The target is a type II toxin-antitoxin system HicB family antitoxin from a Saprospiraceae bacterium.

Target sequence: MVSQSDEILFTAHIKFDKASEMYYGYLPNLPAAQTFALNLDELYKNLNEVLNLCLEELSAEEISNAQSHFIGTALLRVKK

Starting minibinder sequence: DELKDYLEEQVEELREEVEKKINAGEPPSRLLVFRYLHTLAALAELDPEARELAEKIRKVIFDKKLTPREKVEEVEEAIERN

All structures and binding outcomes described here are computed predictions rather than measurements.

## Round 1: L3Q and R35W

All told, the L3Q/R35W variant is predicted to bind far more weakly than the starting design. Binder L3 originally rests against target D17 and M22, and binder R35 against target A32. The variant cannot be placed reliably on the target, so its contacts are unknown and neither substitution can be singled out.

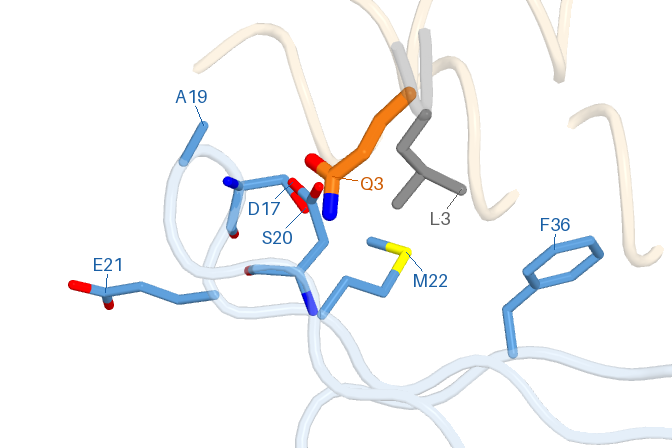
L3Q is overlaid on the earlier pose near target D17, M22 and F36, with the old side chain in gray, the new one in orange and target residues in blue. The close-ups each come from a single predicted structure, whose polar contacts are dashed; the text counts only contacts that most of the models share.

## Round 2: L3K

The L3K variant is modelled as a far worse binder than the starting design. Leucine's packing against target D17 and M22 again gives way to an uncertain placement. Although lysine could in principle pair with the aspartate, the result suggests that this site in helix 1 prefers a nonpolar side chain.

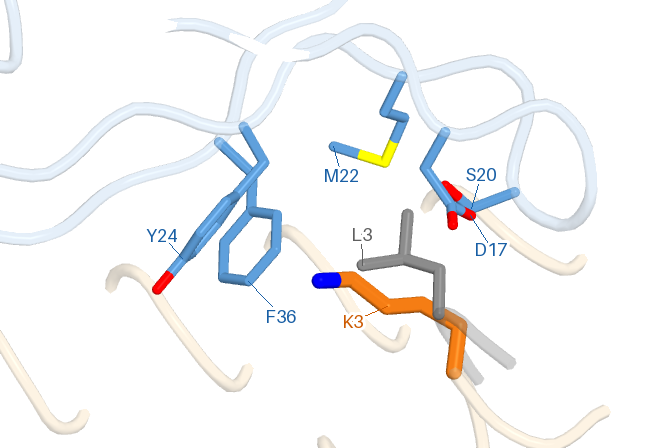
L3K is shown with target D17, S20, M22, Y24 and F36.

## Round 3: F34W

If F34W is tested, it is expected to come out ahead of the starting design, and it is carried forward. In helix 2, binder F34 lies against target E49, V50 and L53. Tryptophan keeps these contacts, reaches target T35 and N46, and hydrogen-bonds to E49. Its larger ring and its NH donor probably outweigh the loss of the hydrogen bond from binder H38 to target T35.

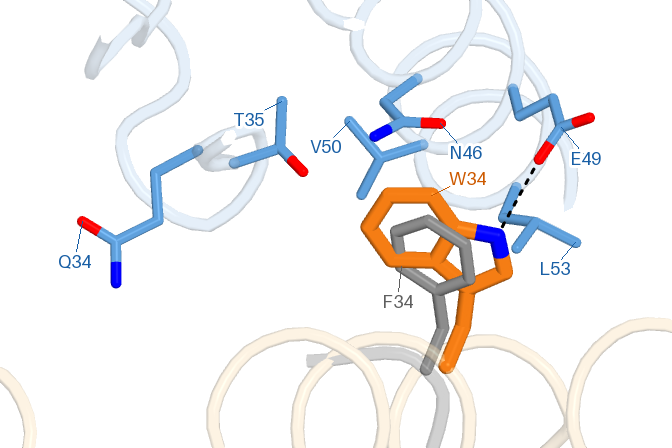
F34W is shown among target T35, N46, E49, V50 and L53.

## Round 4: L3M

One would expect the L3M variant to bind about as tightly as the best design so far, which stays unchanged. Methionine retains leucine's contacts with target D17 and F36 but exchanges M22 for S20, while binder T39 loses touch with target F36. This looks like an even trade between nonpolar side chains of similar size.

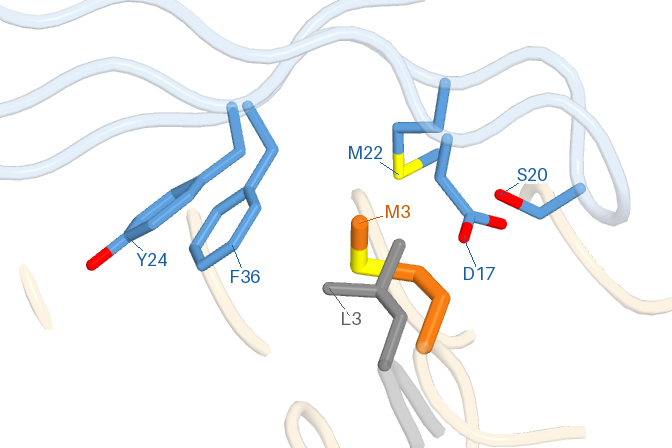
L3M is shown beside target D17, S20, M22 and F36.

## Round 5: L3F and L7K

Predicted engagement of the target wanes with L3F and L7K. Both leucines touch target F36, whereas neither replacement holds a lasting contact. The binder shifts, and its Y6 loses target Q34 and F36, although helix 2 gains hydrogen bonds. The pair appears to loosen the nonpolar face of helix 1 from the target.

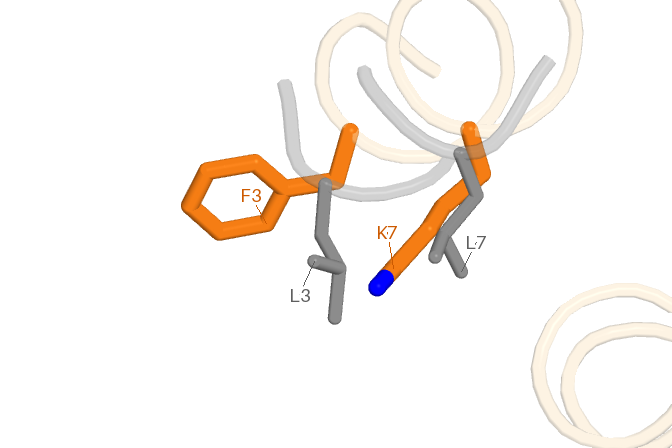
L3F and L7K are shown with the old binder overlaid on the new pose.

## Round 6: L3M and H38D

Overall, the L3M/H38D variant is predicted to bind more strongly than the best design so far, and both substitutions are kept. Binder H38 only grazes target T35 and N46, while D38 sits against T35 and hydrogen-bonds to it. Binder position 3 exchanges target M22 for S20 and Y24. In helix 3, binder R58 gains a hydrogen bond to the backbone of target F36, and binder F62 meets target K45 and E49, although hydrogen bonds to target Q34 and E49 are lost. Since L3M alone is neutral, the gain probably comes from aspartate, a good hydrogen-bond acceptor, either by itself or together with methionine.

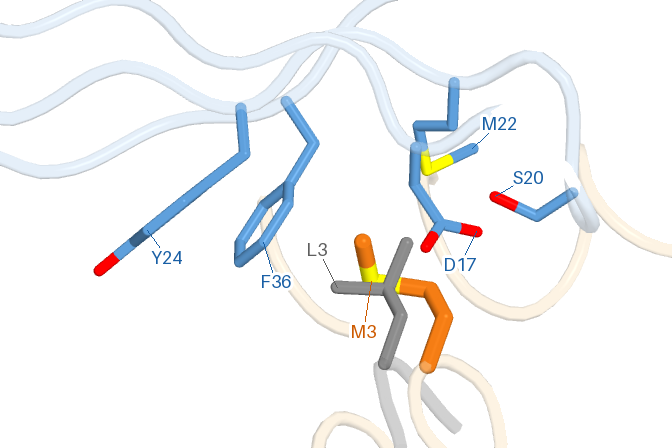
L3M is shown with target D17, S20, Y24 and F36.

## Round 7: W34Q and R58Q

The W34Q/R58Q variant is computed to be a far worse binder than the best design so far. Of the broad target patch covered by binder W34, glutamine reaches only L53. Binder position 58 loses its hydrogen bond to the target backbone, and binder F62 also disengages. Losing the large ring is a plausible cause, though the substitutions are not tested separately.

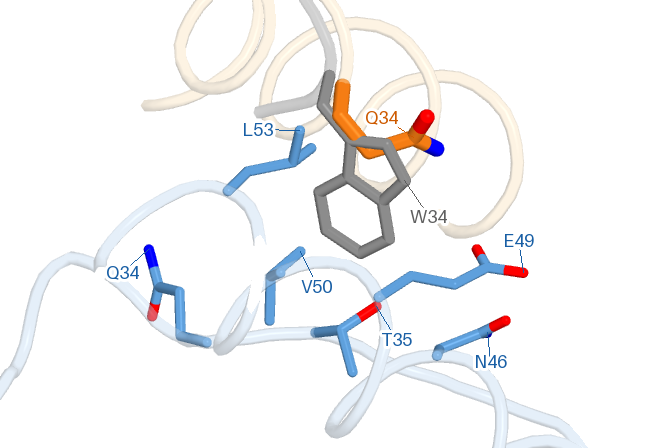
W34Q is shown against target T35, N46, E49, V50 and L53.

## Round 8: S29H and E45Y

If tested together, S29H and E45Y are expected to fall behind the best design so far. Histidine preserves serine's hydrogen bond to target E57 and adds packing there, while tyrosine keeps glutamate's contact with target L38 and adds M22. Only the contact between binder M3 and target S20 disappears, so the contacts do not readily explain the decline.

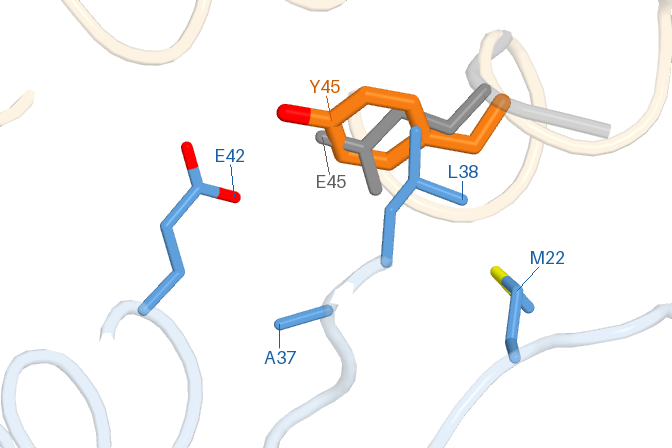
E45Y is shown near target M22, A37, L38 and E42.

## Round 9: A42M and E45T

One would expect the A42M/E45T variant to bind far more weakly than the best design so far. Binder A42 fits against target M22 and F36, whereas methionine meets Y24 and F36. Binder position 45 moves from target L38 to M22 and F36. Meanwhile binder M3 and Y6 both lose target F36, which suggests that the altered helix 2 crowds helix 1 away from this ring.

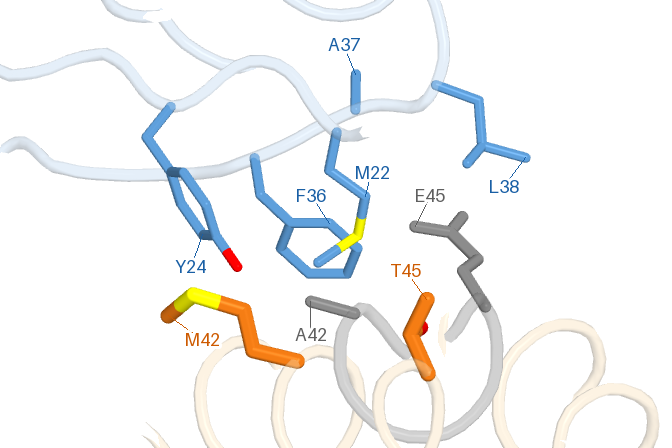
A42M and E45T are shown with target M22, Y24, F36 and L38.

## Round 10: R58D and F62D

Modelled engagement of the target intensifies with R58D and F62D, and both are carried forward. Binder position 58 gives up its hydrogen bond to the backbone of target F36. Binder position 62 trades packing on target K45 and E49 for a negative charge near E49, which would ordinarily be unfavorable. Binder Q10 regains its hydrogen bond to target Q34, but the contacts otherwise leave the improvement unexplained.

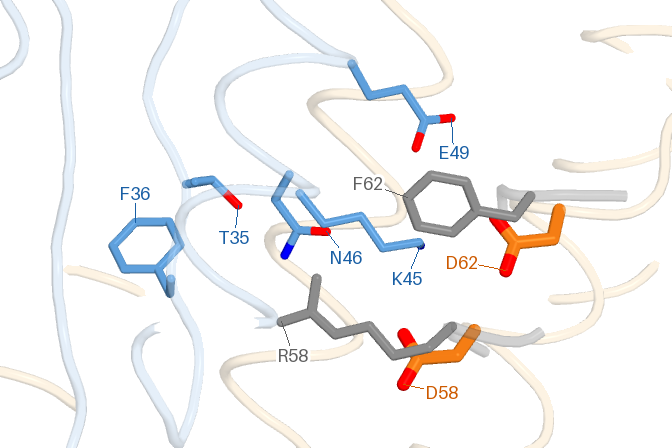
R58D and F62D are shown with target F36, K45 and E49.

## Round 11: L31I

On balance, the L31I variant is predicted to bind far more weakly than the best design so far. Both isomers touch target L53, C54 and E57. However, binder S29 and Q10 lose their hydrogen bonds to target E57 and Q34, respectively, and binder R30 leaves target L53. Isoleucine branches closer to the backbone, which may disturb how the start of helix 2 is seated.

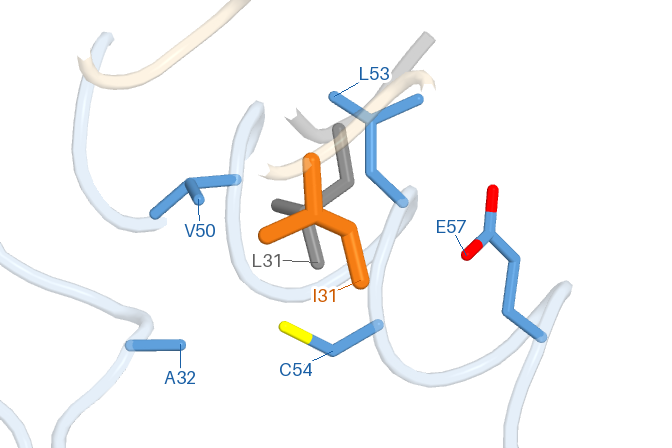
L31I is shown beside target L53, C54 and E57.

## Round 12: R35K and A42S

The R35K/A42S variant is modelled as a worse binder than the best design so far. Binder R35 rests on target A32, whereas lysine only brushes A32 and V50. Serine at binder position 42 keeps target F36 and hydrogen-bonds to its backbone, but loses target M22. The new polar bond apparently fails to repay the reduced packing.

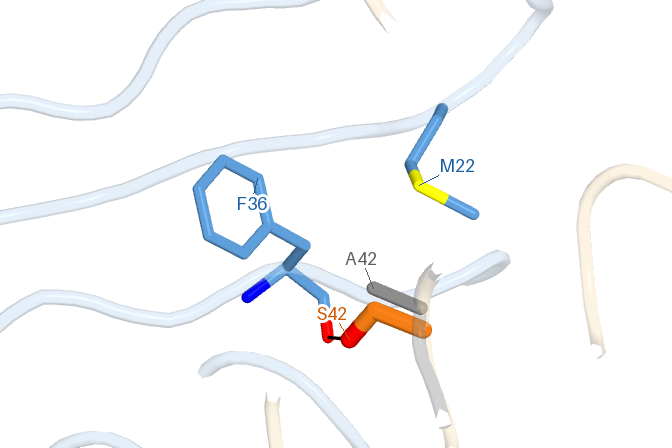
A42S is shown next to target M22 and F36.

## Round 13: A42L and D62S

In a test, the A42L/D62S variant would be expected to trail far behind the best design so far. Leucine touches target M22 and F36 as alanine does, and serine removes the like charge near target E49. Yet binder Q10, W34 and E45 lose their respective contacts with target Q34, T35 and L38. Extra bulk at position 42 may wedge the surfaces apart, although its effect is not isolated.

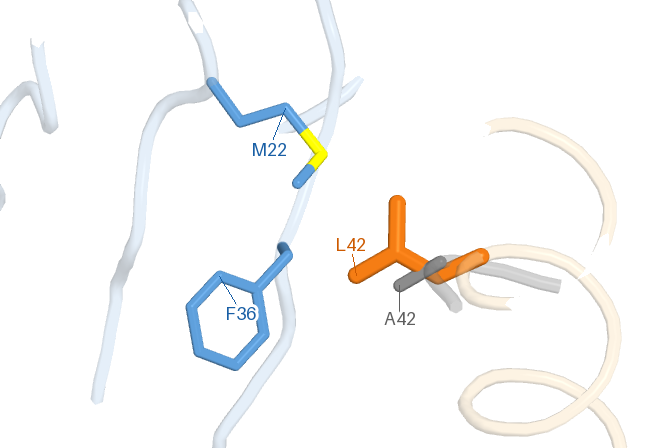
A42L is shown against target M22 and F36.

## Round 14: L46V

One would expect the L46V variant to bind about as tightly as the best design so far, and it is not adopted. Either side chain touches target M22. Binder A42 loses that methionine while binder T39 gains target F36, so this end of helix 2 seems able to accommodate a smaller nonpolar residue.

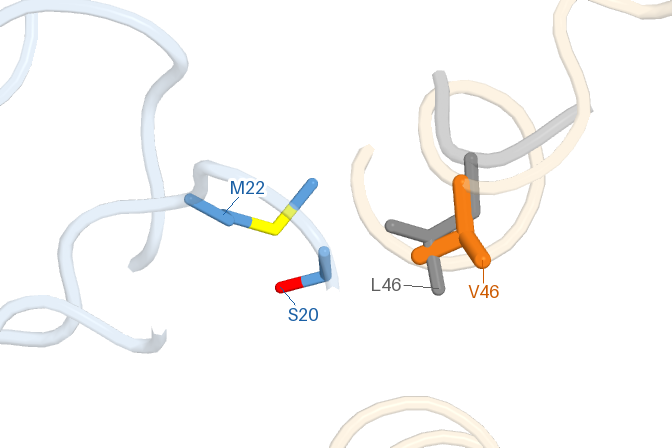
L46V is shown near target S20 and M22.

## Round 15: M3F and D62F

Computed engagement of the target weakens with M3F and D62F. Binder F3 keeps target D17 and F36 and exchanges S20 for M22 and Y24. Binder F62 replaces the like charge with packing against target K45 and E49. These seemingly favorable contacts do not account for the result.

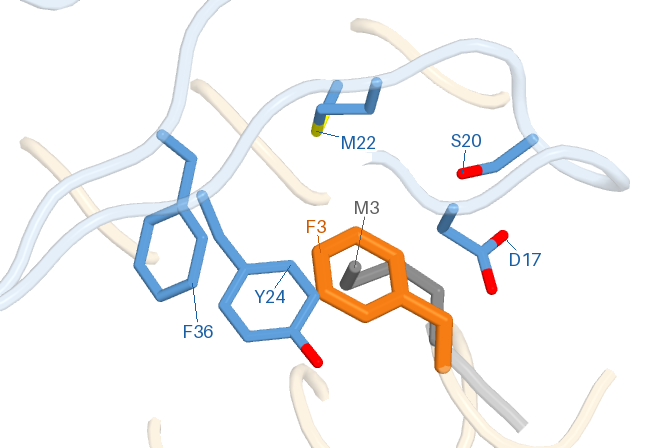
M3F is shown among target D17, M22, Y24 and F36.

## Round 16: I61T and D62T

All told, the I61T/D62T variant is predicted to bind much like the best design so far, which is retained. Binder position 61 loses its faint contact with target E49, and binder T62 only skims that residue, without aspartate's charge. This part of helix 3 appears to contribute little direct contact, and a negative charge at position 62 seems dispensable.

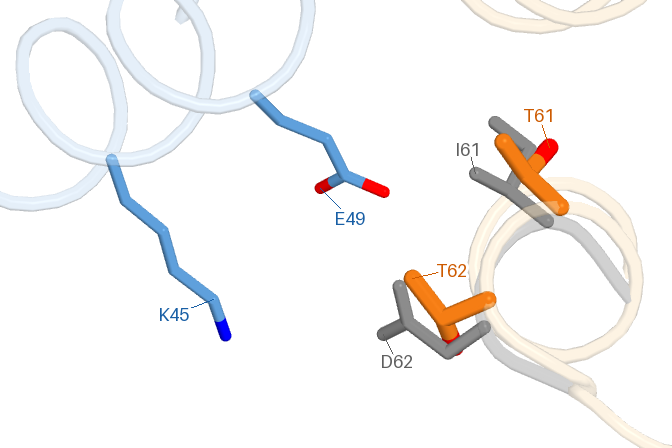
I61T and D62T are shown with target K45 and E49.

## Round 17: R30V and A42P

The R30V/A42P variant is predicted to be a far worse binder than the best design so far. Valine keeps arginine's contact with target L53 but forfeits the salt bridge to target E56. Proline still touches target M22 and F36, while binder W34 loses target T35 and binder E45 loses target L38. Proline lacks a backbone NH and may distort helix 2, so either substitution could be responsible.

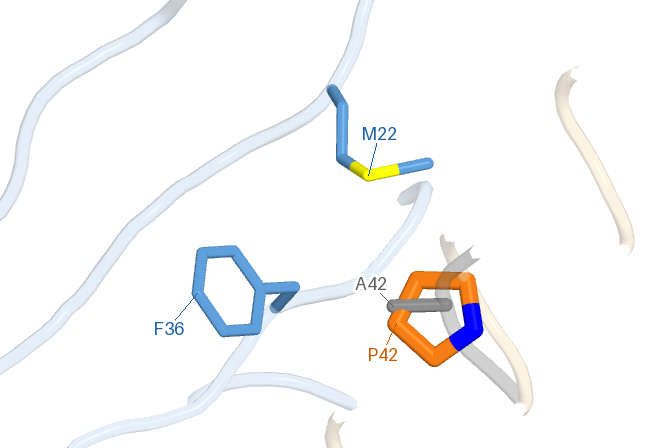
A42P is shown beside target M22 and F36.

## What the predictions favor

The best design overall comes from round 10. It carries L3M, F34W, H38D, R58D and F62D, has a confidently modelled interface, and is predicted to bind far better than the starting design.

Final sequence: DEMKDYLEEQVEELREEVEKKINAGEPPSRLLVWRYLDTLAALAELDPEARELAEKIDKVIDDKKLTPREKVEEVEEAIERN

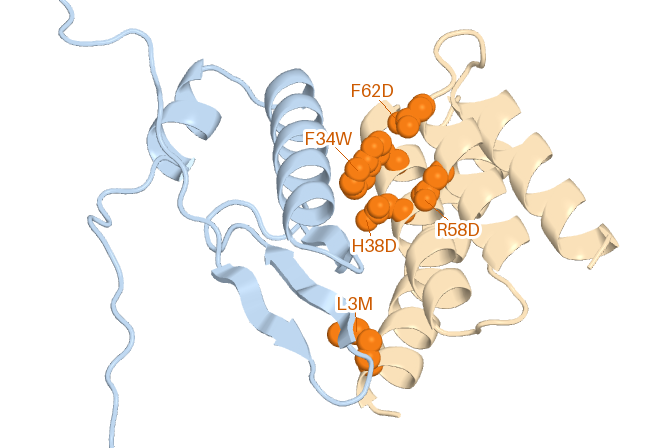
The final complex is shown with the target in pale blue, the binder in pale orange and the side chains that differ from the start as orange spheres.

The predictions favor an interface built mainly on binder helix 2. The clearest preferences, each supported by a single substitution, are tryptophan at position 34, covering target T35, N46, E49, V50 and L53, and leucine rather than isoleucine at position 31. Paired substitutions suggest a short hydrogen-bond acceptor at binder position 38 for target T35, and arginines at binder positions 30 and 35 for target E56 and A32. They also point to a small alanine at binder position 42, facing target M22 and F36, since every variant that replaces it fares worse.

In helix 1, the predictions favor leucine or methionine at position 3, with binder Y6 and L7 left in place against target F36. Binder position 46 accepts leucine or valine. In helix 3, aspartates at positions 58 and 62 are together preferred to arginine and phenylalanine, for reasons the contacts leave unclear.

The models argue against lysine at binder position 3 and, less directly, against glutamine or phenylalanine there, a charge at position 7, and bulky, polar or helix-breaking residues at position 42. Added contacts alone are a poor guide to predicted binding on this target.